Engineer: The target is the ACB domain-containing protein from Oopsacas minuta: MATAGDLAANFQKAADFIRSLPPEGSIQPSQELKLKYYSHYKQATIGKCDMPRPGMLDFTGKAKWDAWNALGDMSKDVAMREYIKIMVASMSENEKTPASEALLKELSEFLKV

The starting antibody Fv is: VH: QVQLVQSGAEVKKPGSSVKVSCKASGGTDIFGSFSWVRQAPGQGLEWMGSIDPALGMLNYAQKFQGRVTITADESTSTAYMELSSLRSEDTAVYYCAREEDGTDPHWGQGTLVTVSS VL: DIQMTQSPSSVSASVGDRVTITCRASQGDADDLNWYQQKPGKAPKLLIYAASTLQSGVPSRFSGSGSGTDFTLTISSLQPEDFATYYCQQLITTSTFGQGTKVEIK

Co-folded model of the target and the binder:
Amino acid sequence: MATAGDLAANFQKAADFIRSLPPEGSIQPSQELKLKYYSHYKQATIGKCDMPRPGMLDFTGKAKWDAWNALGDMSKDVAMREYIKIMVASMSENEKTPASEALLKELSEFLKV
Amino acid sequence: QVQLVQSGAEVKKPGSSVKVSCKASGGTDIFGSFSWVRQAPGQGLEWMGSIDPALGMLNYAQKFQGRVTITADESTSTAYMELSSLRSEDTAVYYCAREEDGTDPHWGQGTLVTVSS
Amino acid sequence: DIQMTQSPSSVSASVGDRVTITCRASQGDADDLNWYQQKPGKAPKLLIYAASTLQSGVPSRFSGSGSGTDFTLTISSLQPEDFATYYCQQLITTSTFGQGTKVEIK
């Protein structure tokens, strides 16, 4: 296992990569997968969902809350690691640019999956 | 404080299209959603659709299916609503609204679209 | 899409009156119902979400109740600033507003 600093750094690399995806790319995650990225990101950065269930304007706010709240007491460190695992598993089946392949290799070695 | 600024009023001919923009500023949550609601003069509120740009979750009211297109640009925190094949009954004030995690929903100032021959 | 029927379409009331507005969904059993207040020329303001949860900063004279298909907004003691139009909104996979209820000064 790497140090705590390596975990946070690798989490940020994974999150930055997901945010950089073009909105109409062949590697766009499914809506279910996007909710997994959202929930683990919120858990990793804020921690336990402690807000009342929203959804004030449309259904998407409720789906986001439900996904985050379902992670319960998951620690920030575990959420960071799970985010990286989800990203590596999902992207390994799709994108093959030199940059994305290098990142996937780096994160896979960090995970020791 | 999140602030929503919509594009200016427009006058359109029947059969044309309109695209209204809604720029969010002051927010920090990339996972916020945008909704579009319109109101014809003297009439009630009509939900048109919503988009969560980060999740790519998009929903339209059945009444507008096929005529409305809602898009967003995450890099500028701007949502767009385009309504095609305009008719006189599409004359309305078009509102955008944005919900971010842990904040009250915020509404734009509204954009009057007038459809006249 | 689910249809929302509000009643009454208008109510004429005095300051201090108790005002009750109802909203009926054509189907469903979700508690995902919102109430909004709108004054002329202004964007709607959220009062209540999830049928009964009061939005932050909304006076406690406003309350919501109901579940399934029947929902109620109550203003326990009407104030001058409460003269407005009120809308319910249901939220499942899409959203629908009720037709509105105008609360006017008697």
């Amino acid at each position: 296992m790497a140090t705590a600093g390596d975990l946070a750094a690798n989490f940020q690399k994974a999150a930055d990569f997901i945010r950089s995806l073009p909105p109409e790319g062949s590697i766009q995650p499914s809506q279910e997968l996007k909710l997994k990225y959202y929930s683990h990101y919120k858990q990793a950065t804020i921690g336990k969902c402690d807000m009342p269930r929203p959804g004030m304007l449309d259904f998407t706010g409720k789906a986001k809350w439900d996904a985050w709240n379902a992670l319960g007491d998951m620690s920030k460190d575990v959420a960071m690691r799970e985010y990286i695992k989800i990203m590596v598993a999902s992207m390994s089946e799709n994108e093959k640019t030199p940059a994305s392949e290098a990142l996937l290799k780096e994160l896979s070695e960090f995970l020791k999956v | 404080q999140v602030q929503l600024v919509q594009s200016g009023a427009e006058v359109k001919k029947p059969g044309s299209s309109v695209k209204v923009s809604c720029k969010a500023s002051g927010g920090t949550d990339i996972f916020g959603s945008f909704s579009w609601v319109r109101q014809a003069p003297g009439q009630g509120l009509e939900w048109m659709g919503s988009i969560d740009p980060a999740l790519g979750m998009l929903n339209y009211a059945q009444k507008f299916q096929g005529r409305v297109t809602i898009t967003a640009d995450e890099s500028t925190s701007t949502a767009y609503m385009e309504l095609s094949s305009l008719r006189s009954e599409d004359t309305a004030v078009y509102y955008c609204a944005r919900e971010e995690d842990g904040t009250d929903p915020h509404w734009g100032q509204g954009t009057l679209v007038t459809v006249s021959s | 899409d689910i249809q929302m029927t509000q009643s009454p379409s208008s109510v004429s009331a005095s300051v201090g009156d108790r005002v009750t507005i109802t909203c009926r969904a054509s189907q469903g059993d979700a508690d995902d119902l919102n109430w909004y207040q709108q004054k002329p020329g202004k964007a709607p303001k959220l009062l209540i979400y999830a049928a009964s949860t009061l939005q932050s900063g909304v006076p406690s004279r406003f309350s919501g109740s109901g579940s399934g298909t029947d929902f109620t907004l109550t203003i326990s003691s009407l104030q001058p600033e409460d003269f407005a139009t009120y809308y319910c909104q249901q939220l499942i996979t899409t959203s629908t507003f009720g037709q509105g209820t105008k609360v006017e000064i008697k």

Analyst: Every structure and outcome here is a prediction, and none rests on measured binding.

Engineer: Numbering each chain sequentially, heavy-chain Ala54 in CDR-H2 just grazes target Lys34. So if I introduce Ala54Gly, does binding go down?

Analyst: No, predicted binding holds steady, and the baseline stays. Glycine makes no lasting contact, so the lost methyl group probably contributes little.

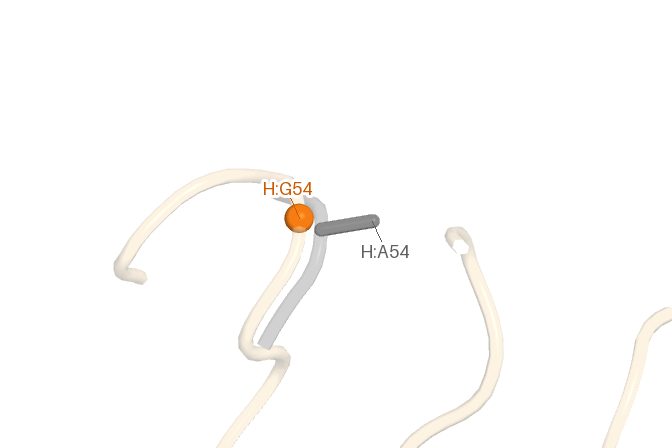
Heavy-chain Ala54Gly, with the old binder laid onto the new pose, shows old in gray and new in orange, with no target residue (blue in other close-ups) near enough to draw. These views use one predicted model apiece and draw its polar contacts as dashes; a bond that most other predictions lack is treated as absent in the text.

Engineer: Heavy-chain Thr103 in CDR-H3 has no stable target contact. Does the Thr103Ile variant bind less well than the baseline?

Analyst: No, it is predicted to bind about as well, and is not kept. Isoleucine finds no partner either, which likely explains the indifference.

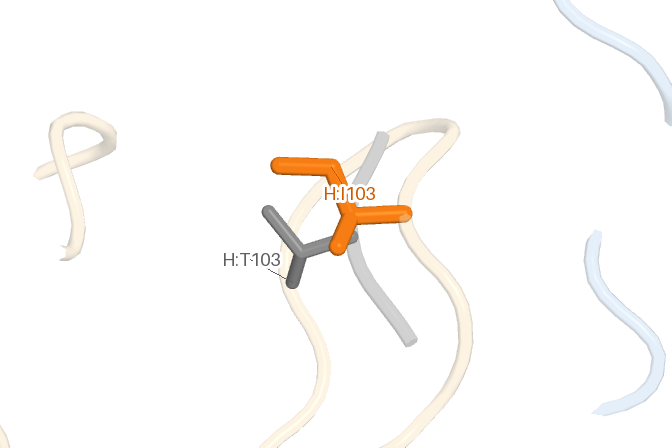
Heavy-chain Thr103Ile, with no target residue close enough to draw.

Engineer: Heavy-chain Ser35 in CDR-H1 lightly brushes target Leu57 and Asp58. Does Ser35Thr undermine what the baseline does well?

Analyst: No, it keeps pace in the predictions, so serine stays. Threonine rests against Leu57 and hydrogen-bonds to Asp58, but these added contacts with the target loop bring no clear benefit.

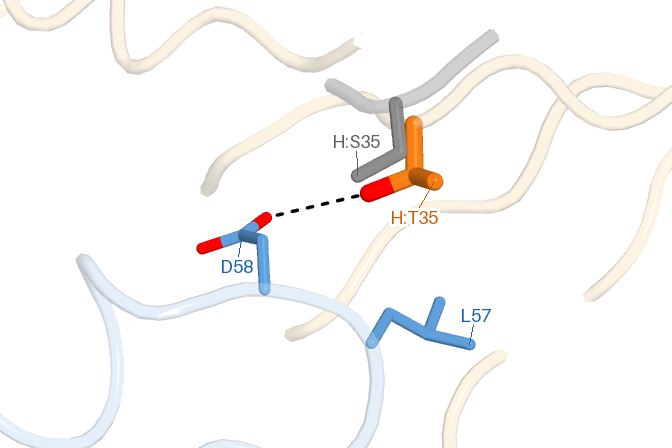
Heavy-chain Ser35Thr beside target Leu57 and Asp58.

Engineer: Take that serine again, with light-chain Gln55 in CDR-L2, which lies against target Met56. Predict the consequence of heavy-chain Ser35Leu + light-chain Gln55Leu for target engagement.

Analyst: Probably no change, and neither is kept. Heavy-chain Leu35 meets target Leu57 and Asp58, while light-chain Leu55 still touches Met56. Other binder residues lose contacts with Leu57 and Asp58, so gains and losses may cancel.

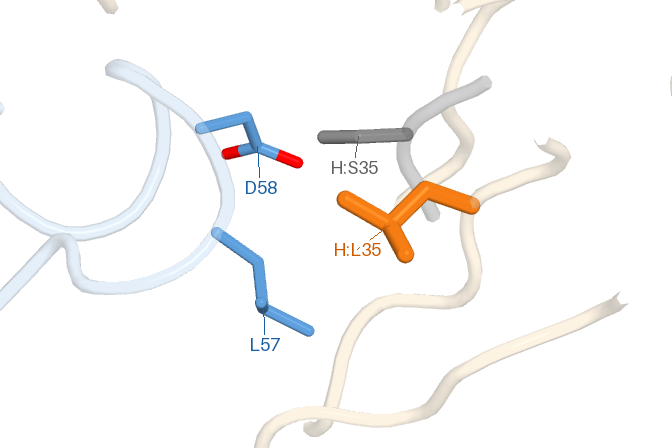
Heavy-chain Ser35Leu beside target Leu57 and Asp58.

Engineer: Light-chain Leu91 in CDR-L3 presses against target Met56, Leu57 and Asp58. Does Leu91Ala leave affinity intact?

Analyst: Predicted affinity actually increases, making this the baseline. Alanine retains only the Asp58 contact, but light-chain Ser95 gains a hydrogen bond to the target Leu57 backbone, and heavy-chain Asn59 meets target Phe59. Although some heavy-chain contacts go, a smaller side chain may let the target loop settle more comfortably.

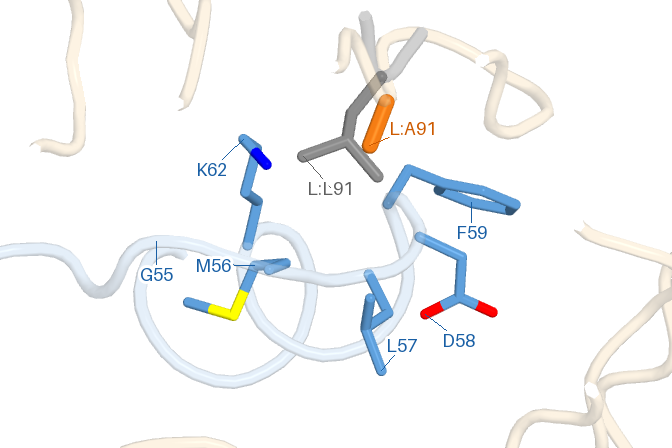
Light-chain Leu91Ala with target Gly55 through Phe59 and Lys62.

Engineer: Light-chain Tyr49, in the framework, now only skims target Gly55. If I introduce Tyr49Ala, does binding go down?

Analyst: No, modelled binding holds steady, and the baseline is unchanged. Alanine has no persistent contact, and the hydrogen bonds around target Asp58 reshuffle. The ring seems dispensable in this pose.

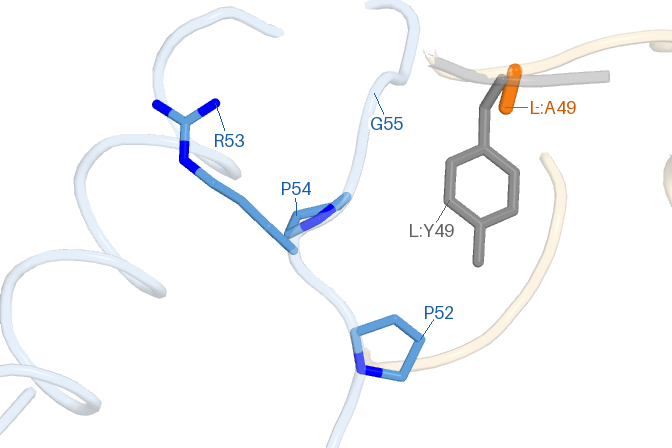
Light-chain Tyr49Ala near target Pro52, Arg53, Pro54 and Gly55.

Engineer: Heavy-chain Ile30 in CDR-H1 grazes target Arg19, and heavy-chain Ala54 now has no regular contact. Does Ile30Glu + Ala54Gly bind less well than the baseline?

Analyst: No, it is predicted to bind better, and both mutations carry forward. Heavy-chain Glu30 forms a salt bridge with target Lys42, hydrogen-bonds to Tyr38, touches Met51 and bonds through its backbone to Lys64. Heavy-chain Phe31 shifts from target Tyr38 and Tyr41 toward Met51, Pro54 and Lys64. The glycine still has no partner and was neutral alone earlier, so an acid near these lysines is the likelier cause.

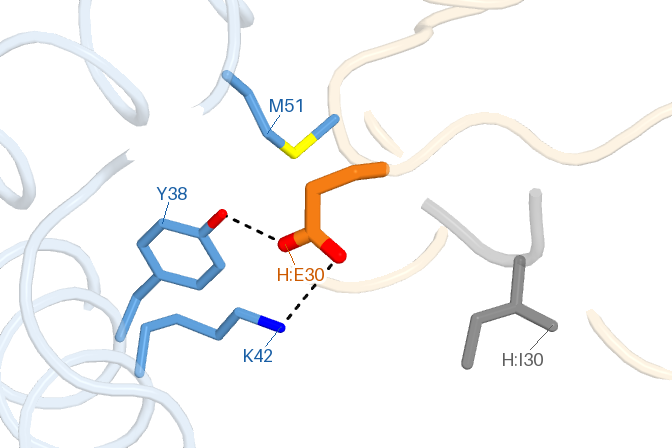
Heavy-chain Ile30Glu with target Tyr38, Lys42 and Met51, the old binder laid onto the new pose.

Engineer: Besides that glutamate's contacts, heavy-chain Asn59 in CDR-H2 hydrogen-bonds to target Thr60, heavy-chain Glu99 in CDR-H3 bonds to the backbone of target Gly55 and Met56, and light-chain Thr94 in CDR-L3 brushes target Phe59. Does heavy-chain Glu30Gln + Asn59Val + Glu99Trp + light-chain Thr94Leu undermine the baseline?

Analyst: Yes, predicted binding is far worse, and the variant is dropped. It has no reliable modelled placement, so its contacts cannot be read. Removing two acids and crowding the loop with tryptophan could both hurt, but no single mutation can be blamed.

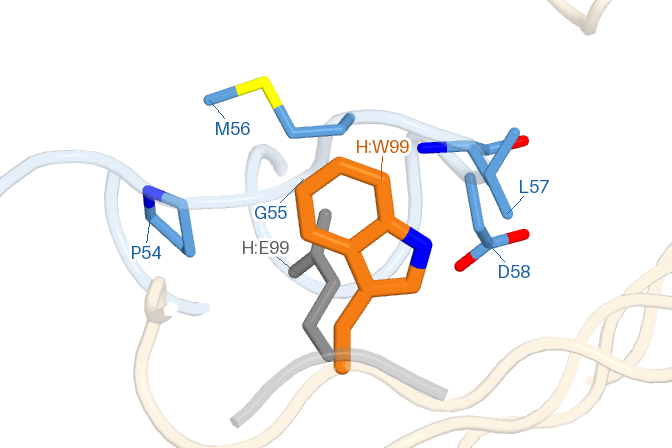
Heavy-chain Glu99Trp, laid onto the earlier design's pose, with target Pro54 through Asp58.

Engineer: In CDR-L3, light-chain Ala91 touches target Asp58, and light-chain Ser95 bonds to the target Leu57 backbone. Predict the consequence of Ala91Trp + Ser95Tyr.

Analyst: Probably much weaker engagement, so the baseline stands. Tryptophan lies against target Gly55 and Lys62, and tyrosine runs along Met56 through Phe59, making hydrogen bonds to the backbone. However, heavy-chain Glu30 loses target Tyr38 and Met51. Two large rings may disturb the wider fit despite their local contacts.

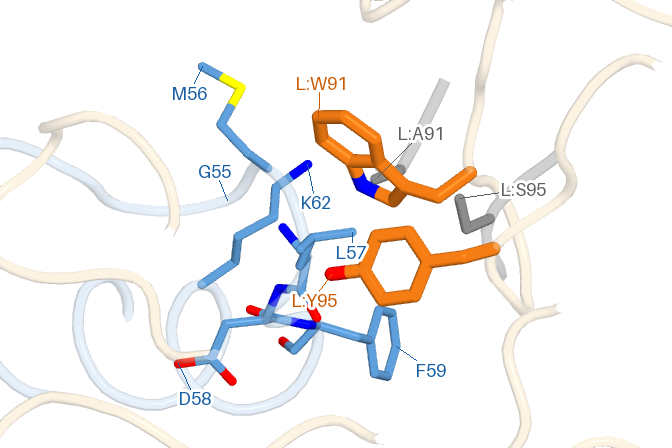
Light-chain Ala91Trp + Ser95Tyr with target Gly55 through Phe59 and Lys62.

Engineer: Heavy-chain Asp52 in CDR-H2 touches target Thr60 and forms a salt bridge with Lys64. Does Asp52Val leave affinity intact?

Analyst: Computed affinity actually rises, and this becomes the baseline. Valine keeps the Thr60 contact without the salt bridge. Heavy-chain Phe31 returns to target Tyr38 and Tyr41, while heavy-chain Glu30 trades target Tyr38 and Lys42 for a salt bridge with Arg19. Perhaps the aspartate's charge pairing did not repay the cost of shedding water, or the rearrangement itself helps.

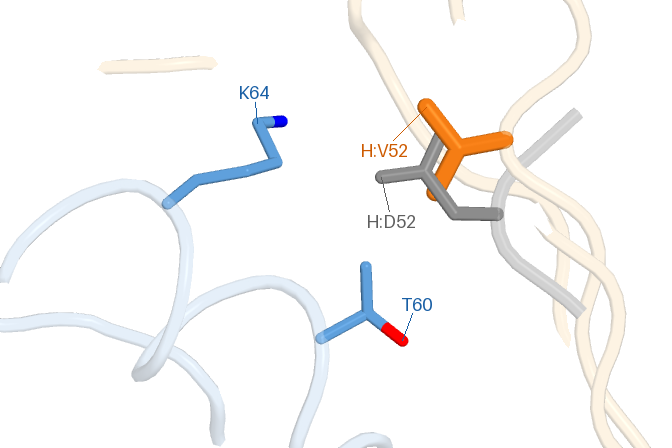
Heavy-chain Asp52Val with target Thr60 and Lys64.

Engineer: That valine touches target Thr60, and nearby heavy-chain Gly56 bonds through its backbone to target Lys34. Light-chain Ala91 and Ser95 still contact target Asp58 and Leu57. If I introduce heavy-chain Val52Gly + Gly56Glu + light-chain Ala91Glu + Ser95Phe, does binding go down?

Analyst: Yes, predicted binding drops sharply, and none is kept. No trustworthy pose emerges. An acid beside target Asp58 and added bulk against the loop are plausible problems, but the four effects cannot be separated.

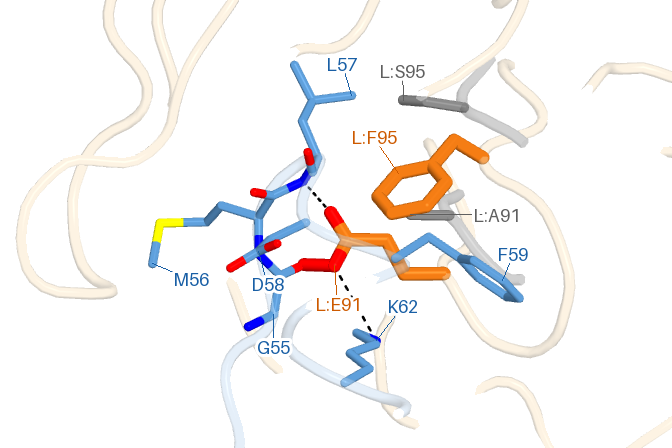
Light-chain Ala91Glu + Ser95Phe with target Gly55 through Phe59 and Lys62.

Engineer: Heavy-chain Gly102 in CDR-H3 hardly reaches target Met51. Does the Gly102Phe variant bind less well?

Analyst: No, it is expected to bind about as well, and the baseline stays. The ring nestles against target Met51, Pro54, Lys64, Trp65 and Trp68, while heavy-chain Asp101 loses Met51. This largely nonpolar patch should suit phenylalanine, so the contacts leave the flat result unexplained.

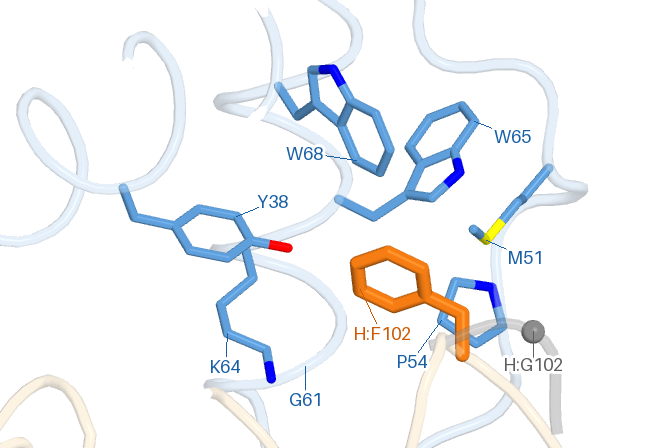
Heavy-chain Gly102Phe with target residues including Met51, Pro54, Trp65 and Trp68, the old binder laid onto the new pose.

Engineer: Heavy-chain Glu99 now lies against target Met56 and Leu57, bonding to the latter's backbone, and light-chain Ala91 touches target Asp58. Does heavy-chain Glu99Tyr + light-chain Ala91Met undermine the baseline?

Analyst: Yes, it weakens predicted binding and is set aside. Tyrosine touches target Pro54 instead, giving up the backbone bond. Methionine spans target Met56, Leu57 and Asp58, as the original leucine did. Either the lost bond or the restored bulk could be responsible.

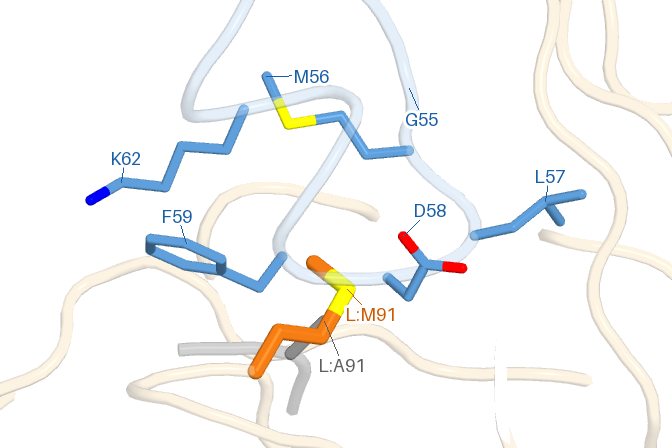
Light-chain Ala91Met with target Gly55 through Phe59 and Lys62.

Engineer: Heavy-chain Asp101 in CDR-H3 hydrogen-bonds to target Tyr38, pairs with Lys42 and touches Met51. Predict the consequence of Asp101Glu.

Analyst: Probably no change in engagement, so the baseline remains. Glutamate makes the same contacts, suggesting that this site accepts an acid of either length.

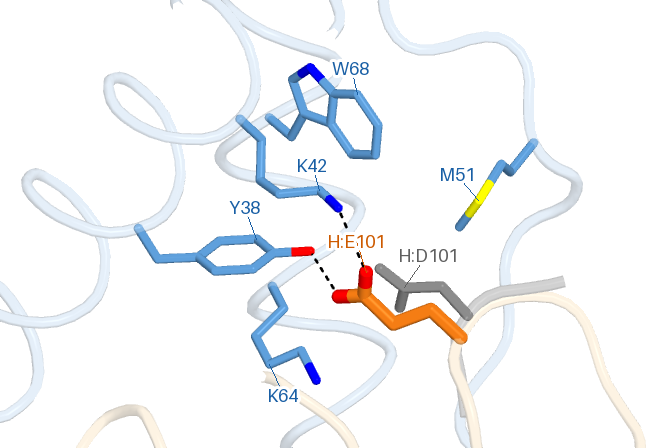
Heavy-chain Asp101Glu with target Tyr38, Lys42, Met51, Lys64 and Trp68.

Engineer: Heavy-chain Asp101 and Gly102 sit as before, light-chain Gln55 now lacks a stable contact, and light-chain Ser95 bonds to the target Leu57 backbone. Does heavy-chain Asp101Glu + Gly102Phe + light-chain Gln55Glu + Ser95Thr leave affinity intact?

Analyst: Predicted affinity actually increases, and all four enter the baseline. Heavy-chain Glu101 bridges both target Lys42 and Lys64, and heavy-chain Phe102 covers the patch around target Trp65. Light-chain Thr95 keeps the backbone bond and also leans on Leu57, while light-chain Glu55 has no steady partner. Elsewhere, heavy-chain Ser33 and Trp47 gain target Asp58 and Phe59, respectively, and some contacts with Thr60 and Met56 go. Each heavy-chain mutation was neutral alone, so the gain may come from their pairing, the light-chain changes, or both.

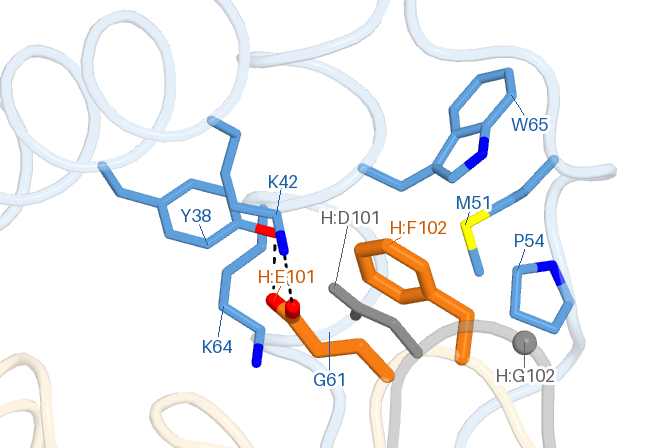
Heavy-chain Asp101Glu + Gly102Phe with target residues including Tyr38, Lys42, Met51, Lys64 and Trp65.

Engineer: Heavy-chain Phe31 in CDR-H1 rests on target Tyr38, Tyr41 and Lys42, with its backbone bonded to Lys64. Light-chain Ile92 in CDR-L3 grazes target Phe59. If I introduce heavy-chain Phe31Met + light-chain Ile92Thr, does binding go down?

Analyst: Yes, it drops in the predictions, so neither is kept. Methionine retains only the backbone bond, while threonine still grazes Phe59. Losing the ring against the target tyrosines is the likelier cause, though it is not isolated.

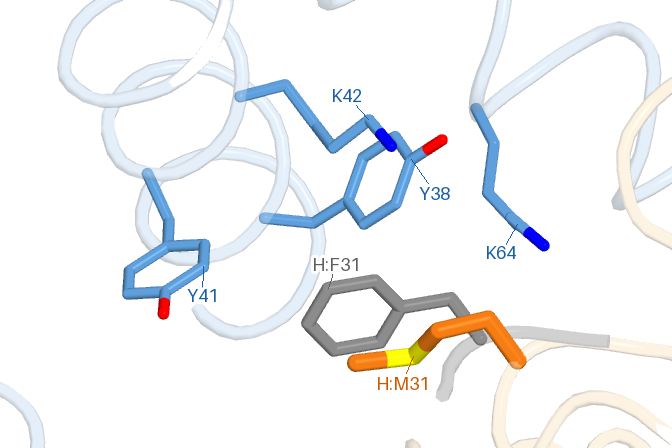
Heavy-chain Phe31Met with target Tyr38, Tyr41, Lys42 and Lys64.

Engineer: Heavy-chain Asn59 touches target Phe59. Heavy-chain Glu99 contacts target Met56 and Leu57 and bonds to the backbone of Leu57 and Asp58. Does Asn59Leu + Glu99Arg bind less well than the baseline?

Analyst: Yes, far less well by prediction, and it is discarded. Leucine keeps the Phe59 contact, but arginine only touches Leu57, without the backbone bonds. Heavy-chain Ser33 and Trp47 lose their contacts too. Arginine cannot accept hydrogen bonds from backbone amides as glutamate can, which may explain the loss, although leucine could contribute.

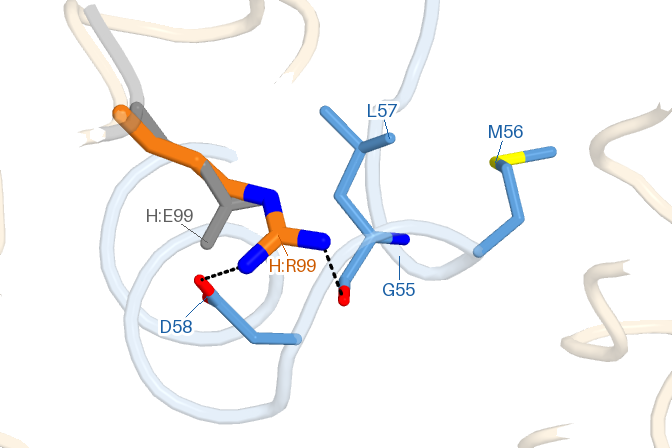
Heavy-chain Glu99Arg with target Gly55, Met56, Leu57 and Asp58.

Engineer: Which design comes out best overall?

Analyst: The one carrying heavy-chain Ile30Glu + Asp52Val + Ala54Gly + Asp101Glu + Gly102Phe and light-chain Gln55Glu + Leu91Ala + Ser95Thr. It is predicted to bind far better than the start, with a confidently modelled interface.

Its sequence is: VH: QVQLVQSGAEVKKPGSSVKVSCKASGGTDEFGSFSWVRQAPGQGLEWMGSIVPGLGMLNYAQKFQGRVTITADESTSTAYMELSSLRSEDTAVYYCAREEEFTDPHWGQGTLVTVSS VL: DIQMTQSPSSVSASVGDRVTITCRASQGDADDLNWYQQKPGKAPKLLIYAASTLESGVPSRFSGSGSGTDFTLTISSLQPEDFATYYCQQAITTTTFGQGTKVEIK

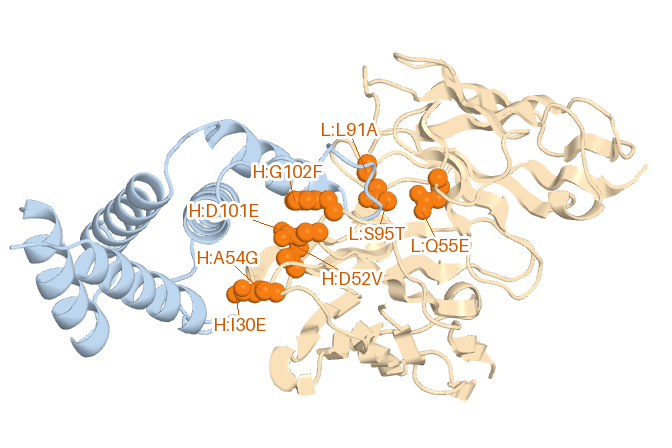
The whole final complex, with the target pale blue, the binder pale orange and side chains that differ from the start as orange spheres.

Engineer: What does this target want from a binder?

Analyst: The predictions favor a close, uncrowded hold on the target loop from Met56 to Phe59. That means glutamate at heavy-chain 99 to accept backbone hydrogen bonds, a small residue such as alanine at light-chain 91, and serine or threonine at light-chain 95.

Along the target helices, they favor acids at heavy-chain 30 and 101, facing target Arg19, Lys42 and Lys64, and an aromatic ring at heavy-chain 31 against target Tyr38 and Tyr41. Valine is preferred to aspartate at heavy-chain 52. Phenylalanine at heavy-chain 102 fits the patch around target Trp65, though it accompanies a gain only in combination.

They argue against replacing heavy-chain Glu99 with an aromatic or basic residue, removing the heavy-chain Phe31 ring, or putting bulky side chains at light-chain 91 and 95, although these warnings rest mostly on combined mutations. Extra contacts alone do not ensure better predicted binding, so judge each mutation by the fit of the whole interface.